Designing an antibody against the tail of ThiS

How does an antibody grip a stretch of protein that has hardly any side chains? The bacterial sulfur carrier protein ThiS ends in a short run of alanine, threonine and glycine, beside a modest hydrophobic patch and a loop of mixed charge. A binder has to suit all three surfaces at once.

The target sequence: MTVNGDPRDVPADCTVATVVAEAGVAPDERGVAVAVDGDVVPRSRWAATPLNPEARVEVLRATAGG

The starting antibody Fv: VH: EVQLVESGPGLVQPSQSLSITCTVSGFSGKNYFDHWVRQSPGKGLEWLGVILMSEEKFYNAAFISRLSITKDNSKSQVFFKMNSLQPNDTAVYYCDRASFSKDNDEYWGQGTLVTVSA VL: DVLMTQSPLSLPVSLGDQASISCRSSQTVPYSGSIAFLEWYLQKPGQSPKLLIYKASNRFYGVPDRFSGSGSGTDFTLKISRVEAEDLGVYYCFQYNTNNFTFGGGTKLEIK

Backbone model:
Amino acid sequence: MTVNGDPRDVPADCTVATVVAEAGVAPDERGVAVAVDGDVVPRSRWAATPLNPEARVEVLRATAGG
Amino acid sequence: EVQLVESGPGLVQPSQSLSITCTVSGFSGKNYFDHWVRQSPGKGLEWLGVILMSEEKFYNAAFISRLSITKDNSKSQVFFKMNSLQPNDTAVYYCDRASFSKDNDEYWGQGTLVTVSA
Amino acid sequence: DVLMTQSPLSLPVSLGDQASISCRSSQTVPYSGSIAFLEWYLQKPGQSPKLLIYKASNRFYGVPDRFSGSGSGTDFTLKISRVEAEDLGVYYCFQYNTNNFTFGGGTKLEIK
């Protein structure tokens, strides 16, 4: 699995919410979008979206450089 | 070529609502977000709000009670609405789209002047 | 609320001079890793702003290498090693701090 281009191991029970938290996103932070393999995952589905070892995850802030 | 064009009313009466449409053409990116920014005459830039590609949005706390940002992807348009305008809301209003796919692109409209009469 | 204070407000220079513009935040600007969510924009007369620097020190696409950004925490600096006529205008810093985007007040770079 990659997160913003960096290789990551996939722990047990890894979801989009797990990756978002490990990327340093504050719990109440709103300016964040997530894509998995190029597809947007809405915030309401972060905790319910599992990640496999082949996933390409992008955690993007609404800033230049993402 | 990518273009953003703001279309607004020009002149607004006090306490009325402002609606501005940002029309985006020539843009092909997937991962983007749209900011709204204004600039008062003689003042600097002021950030108003952003809508993300997920359609999640958030606003400058000073404006949150009177600001609404929405979009229609089928028309490539972003909509800005602000209620209860006062003369100190006179400004040039900009939309700005940034893309962070491979290109790290950023595009601003030319801005639209909105004058709130006394 | 986060306040961004730029200094100086006006910076008169001769062409070829080095210029240095300061931006100070009232709160630590957060970031991923060691790089802050801080940007620099240039607005030339009659134009929309254009991005110069993102994440404190990264030059945006097409920005000449005479522009450099540095700083962390609350104190950030934009330097121009040799000012050219095309560099004249108003410079703004811009920060992101958990649901808060804030521009600095601007620094006008102008000819003596």

Every structure here is a model, and every verdict on binding is computed from a modelled interface rather than measured. Numbering runs sequentially along each chain. Antibody residues are marked heavy-chain or light-chain, and the starting design is the first running best.

1. Q: Suppose someone swaps in heavy-chain F58L and light-chain N99E. Is that an upgrade for binding? A: No, the prediction is a wash. In CDR-H2, leucine covers target R30 and G31 as phenylalanine does. The CDR-L3 glutamate loses asparagine's hydrogen bonds to the backbone of target D28 and R30, but new bonds, including a salt bridge from heavy-chain E56 to R30, may compensate. Neither edit is kept.

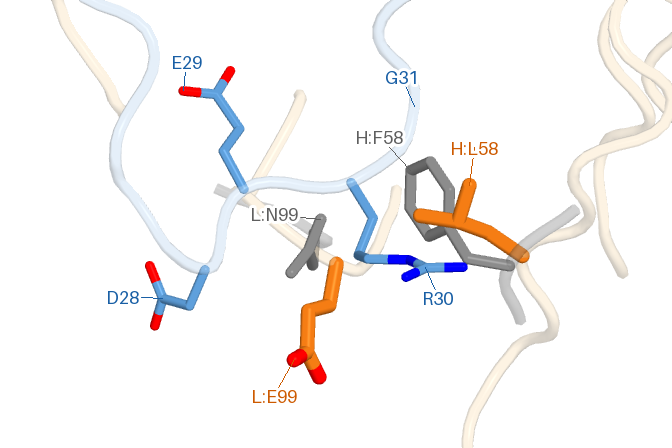
Light-chain N99E and heavy-chain F58L by target D28 to G31, with old side chains gray, new ones orange and target residues blue. Only one of the repeated predictions is pictured each time, with dashes for its possible hydrogen bonds; the text counts only contacts that most of the models share.

2. Q: Is binding impaired by heavy-chain V50I and light-chain T98W? A: Yes, severely, the model predicts. The original valine grazes target A62 and the threonine rests against target E29. Both replacements are bulkier, so crowding is plausible, but the variant has no reliable pose to inspect. Both are dropped.

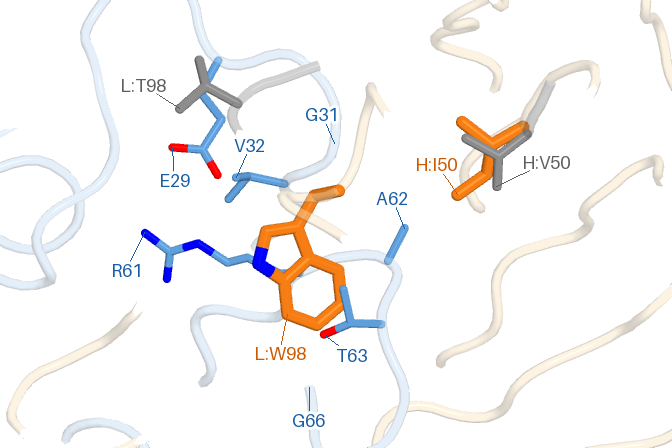
Light-chain T98W and heavy-chain V50I, overlaid on the earlier pose near target E29 and A62.

3. Q: If the running best acquires heavy-chain F100Y and light-chain Y96G, which way does binding move? A: Downward, by prediction. In CDR-H3, tyrosine settles against target T63 and A64, where phenylalanine only brushes the tail. But the CDR-L3 glycine gives up a hydrogen bond to target E29 and packing on E29, R61 and T63. That loss probably outweighs the gain, and the pair is discarded.

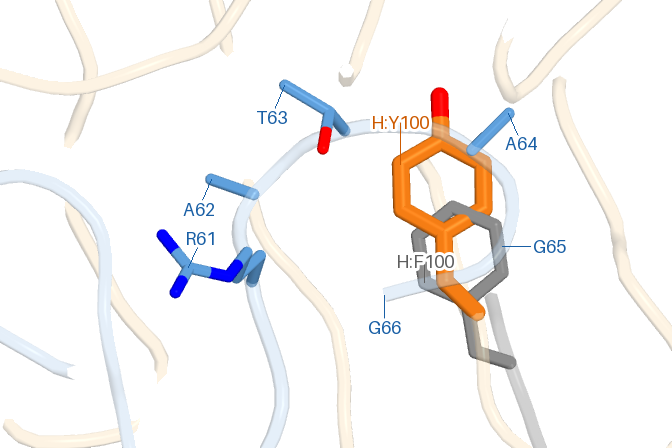
Heavy-chain F100Y beside target R61 to G66.

4. Q: Would light-chain F37L/N99S be an upgrade? A: No, predicted binding is about level. The CDR-L1 leucine only skims target R61, which phenylalanine lies against, and serine loses asparagine's hold on target D28 and R30. Backbone bonds gained elsewhere may offset this, suggesting again that light-chain N99 is replaceable. The running best stands.

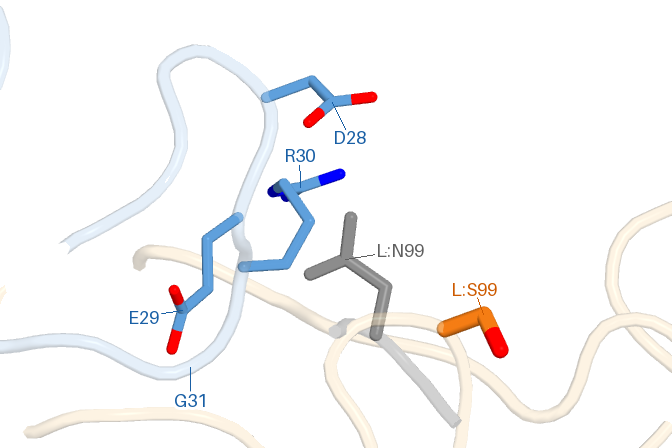
Light-chain N99S near target D28 to G31.

5. Q: Does heavy-chain F33Y/S54N impair binding? A: Yes, the predicted drop is large. The CDR-H1 phenylalanine sits against target A62 and T63, while the serine just reaches target V40. An added hydroxyl might not fit there, but with two edits and no trustworthy pose, the cause stays open. Neither is kept.

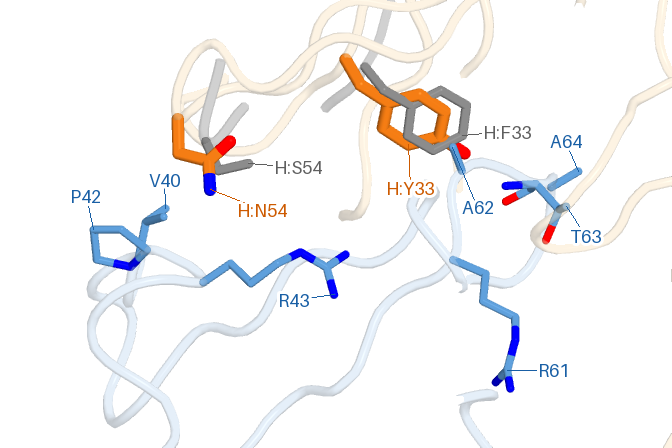
Heavy-chain F33Y/S54N, overlaid on the earlier pose near target V40, A62 and T63.

6. Q: Given heavy-chain L52H/F100M, where does binding go? A: Probably nowhere; the prediction stays flat. The CDR-H2 histidine keeps leucine's contact with target A33 and adds V40. Flexible methionine lies along target L60, R61 and A62, more snugly than phenylalanine. The extra packing brings no clear benefit, and the edits are set aside.

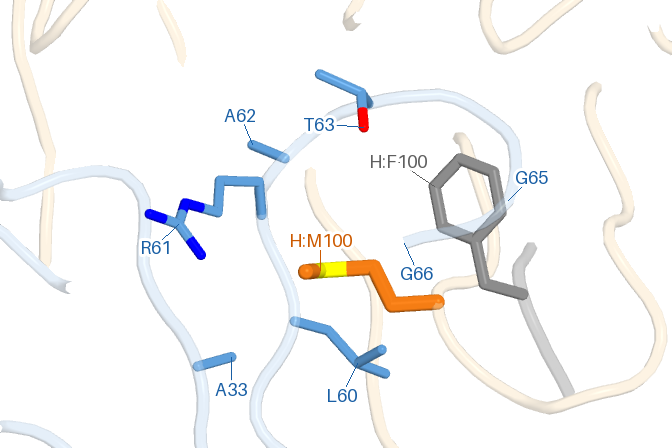
Heavy-chain F100M among target L60, R61 and A62.

7. Q: Suppose heavy-chain N31Y and light-chain F37L go in. Is that an upgrade? A: Yes, a predicted upgrade. In CDR-H1, asparagine hardly reaches target A35 and E58, whereas tyrosine covers A35 and L60, nonpolar strand residues that suit a ring. Leucine preserves the contact with target R61. The tyrosine is the likelier contributor, since light-chain F37L also appears in the level design 4, though neither is tested alone. Both enter the running best.

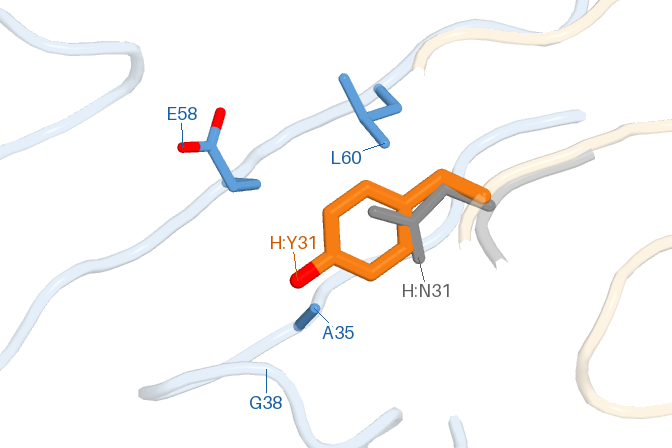
Heavy-chain N31Y with target A35, G38, E58 and L60.

8. Q: Is binding impaired by light-chain Y96D? A: Yes, drastically, in the model. Tyrosine spans target E29, R61 and T63, and hydrogen-bonds to E29 and the R30 backbone. Aspartate yields no dependable pose. It presumably lacks the reach, and it brings negative charge toward E29. The tyrosine stays.

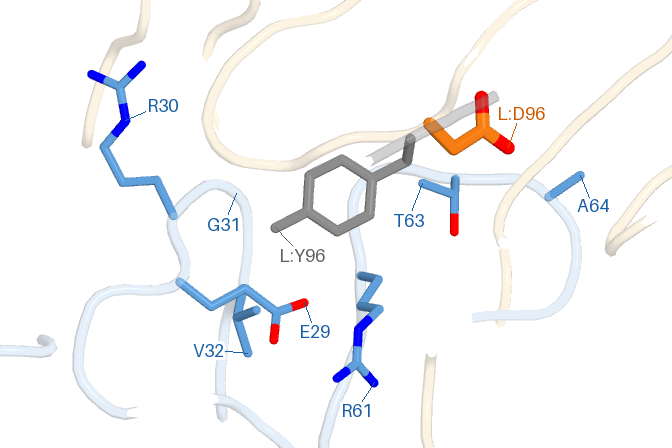
Light-chain Y96D near target E29, R30, R61 and T63.

9. Q: Which direction does binding take with light-chain Y31D/T98R? A: Neither; it is expected to hold steady. The CDR-L1 aspartate, like the tyrosine it replaces, only grazes target R61. Arginine keeps threonine's contact with target E29, trades D28 for A26 and adds a backbone bond to R30. Neither new charge forms a salt bridge, and neither edit is kept.

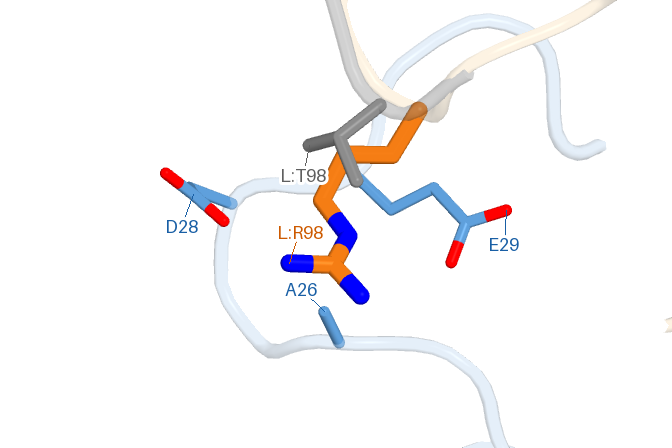
Light-chain T98R beside target A26, D28 and E29.

10. Q: Would heavy-chain F100H be an upgrade? A: Yes, the model calls it one. In the running best, phenylalanine lies against target L60 and T63 to G66. Histidine retains packing on L60 and G66 and hydrogen-bonds to the backbone of R61, T63 and G66. Its ring nitrogens seem to suit a tail whose main offering is exposed peptide groups. The edit carries forward.

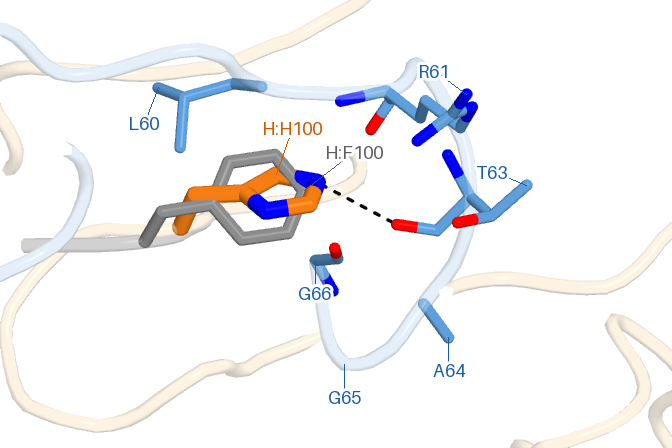
Heavy-chain F100H with target L60, R61 and T63 to G66.

11. Q: Does heavy-chain H35S/F58I impair binding? A: Yes, predicted binding weakens. Isoleucine still covers target R30 and G31, but the short CDR-H1 serine loses histidine's packing and backbone hydrogen bond at target A62. Heavy-chain H100 also loses its bond to target T63. The serine is the likelier cause, and both edits are dropped.

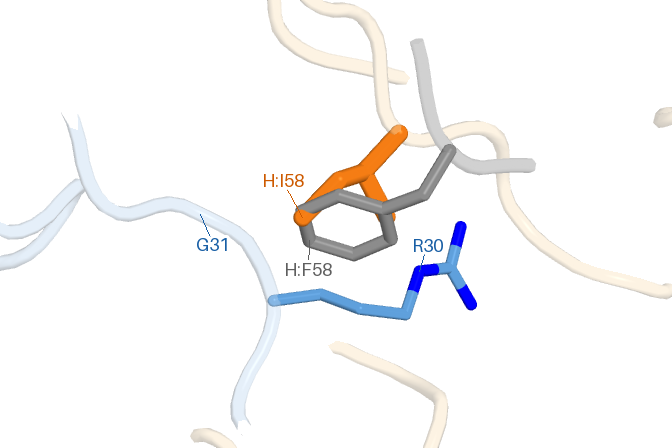
Heavy-chain F58I beside target R30 and G31.

12. Q: If the running best acquires heavy-chain A98V and light-chain G33K, how does binding move? A: Upward, according to the prediction. The CDR-H3 valine brushes target T63 and A64, where alanine brushes only T63. Neither glycine nor lysine in CDR-L1 touches the target steadily. The contacts do not explain the gain, but both edits join the running best.

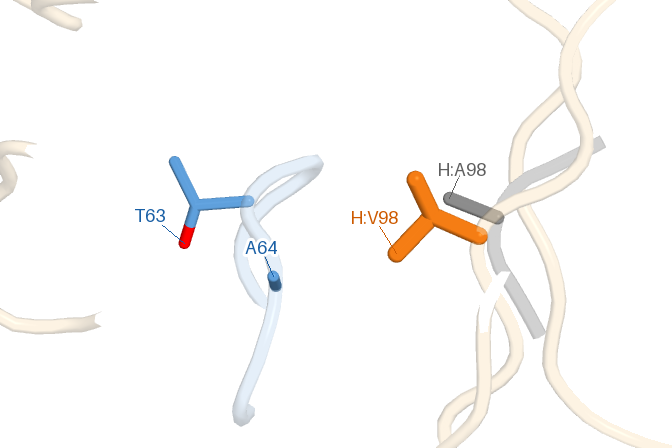
Heavy-chain A98V near target T63 and A64.

13. Q: Suppose heavy-chain F58N and light-chain Y96G are swapped in. An upgrade? A: No, a predicted downgrade. Asparagine keeps the contact with target R30 but loses G31. Glycine forfeits tyrosine's hydrogen bonds to target E29 and G31 and nearly all its packing. As in design 3, the missing ring is the main suspect. The pair is discarded.

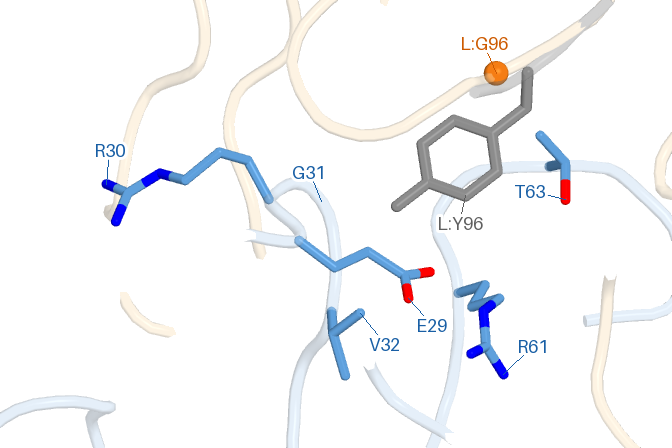
Light-chain Y96G near target E29, G31, R61 and T63.

14. Q: Is binding impaired by heavy-chain E106V? A: No, it is predicted to be preserved. Glutamate and valine alike only skim target A64, so this CDR-H3 position seems too peripheral for the lost charge to matter. The running best is unchanged.

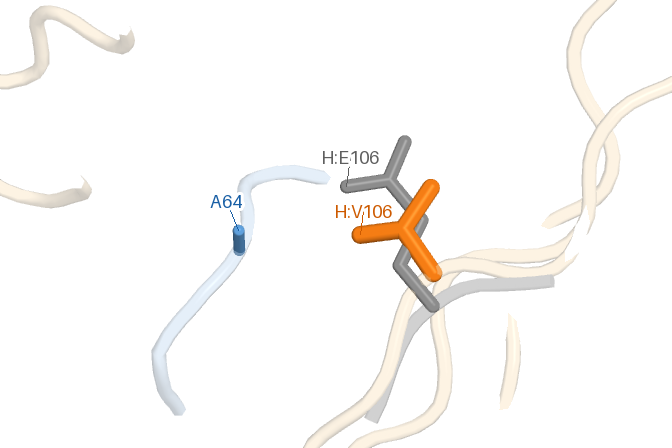
Heavy-chain E106V near target A64.

15. Q: With heavy-chain H100F and light-chain T98R, which way does binding go? A: Downward, the model says. Phenylalanine packs along the tail but cannot make histidine's hydrogen bonds to the backbone of target R61 and T63. Arginine again trades target D28 for A26. Designs 9 and 10 point to the lost histidine as the likely cause. Neither edit is kept.

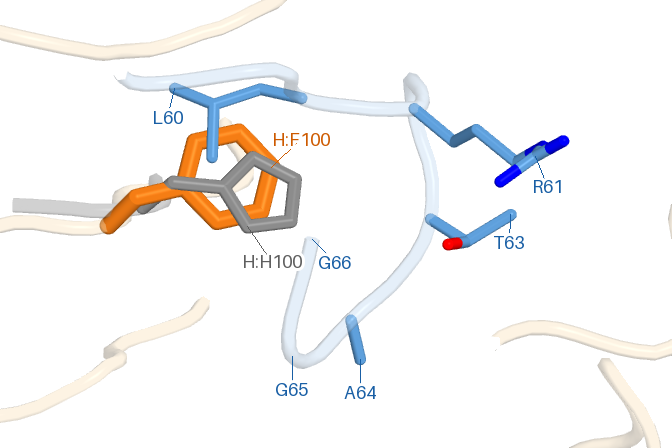
Heavy-chain H100F with target L60, R61 and T63 to G66.

The best overall is design 12, which carries heavy-chain N31Y/A98V/F100H and light-chain G33K/F37L. It is predicted to bind far better than the start, and its interface is modelled with confidence.

Its sequence: VH: EVQLVESGPGLVQPSQSLSITCTVSGFSGKYYFDHWVRQSPGKGLEWLGVILMSEEKFYNAAFISRLSITKDNSKSQVFFKMNSLQPNDTAVYYCDRVSHSKDNDEYWGQGTLVTVSA VL: DVLMTQSPLSLPVSLGDQASISCRSSQTVPYSKSIALLEWYLQKPGQSPKLLIYKASNRFYGVPDRFSGSGSGTDFTLKISRVEAEDLGVYYCFQYNTNNFTFGGGTKLEIK

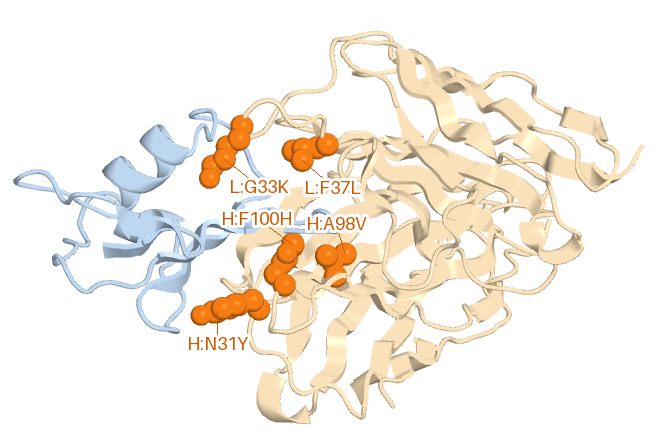
The final complex, with the target pale blue, the antibody pale orange and side chains that differ from the start as orange spheres.

So what does ThiS want from a binder? Along the tail, the predictions favor side chains that hydrogen-bond to backbone: heavy-chain H100 for target R61 and T63, heavy-chain H35 for A62, and light-chain E39 for A64. They favor aromatic rings over the nonpolar patch, with heavy-chain Y31 and F33 covering target A33, A35 and L60 between them. At the charged loop, they favor light-chain Y96, which links target E29 to R61 and T63 through packing and hydrogen bonding. Heavy-chain E56 also forms salt bridges with target R30 and R43, though no edit tests it.

The predictions argue against shrinking light-chain Y96 or making it acidic, and against a purely nonpolar side chain in place of heavy-chain H100. Shortening heavy-chain H35 also looks risky, as does enlarging heavy-chain F33, V50 or S54 or placing tryptophan at light-chain 98, though each of these warnings rests on paired edits.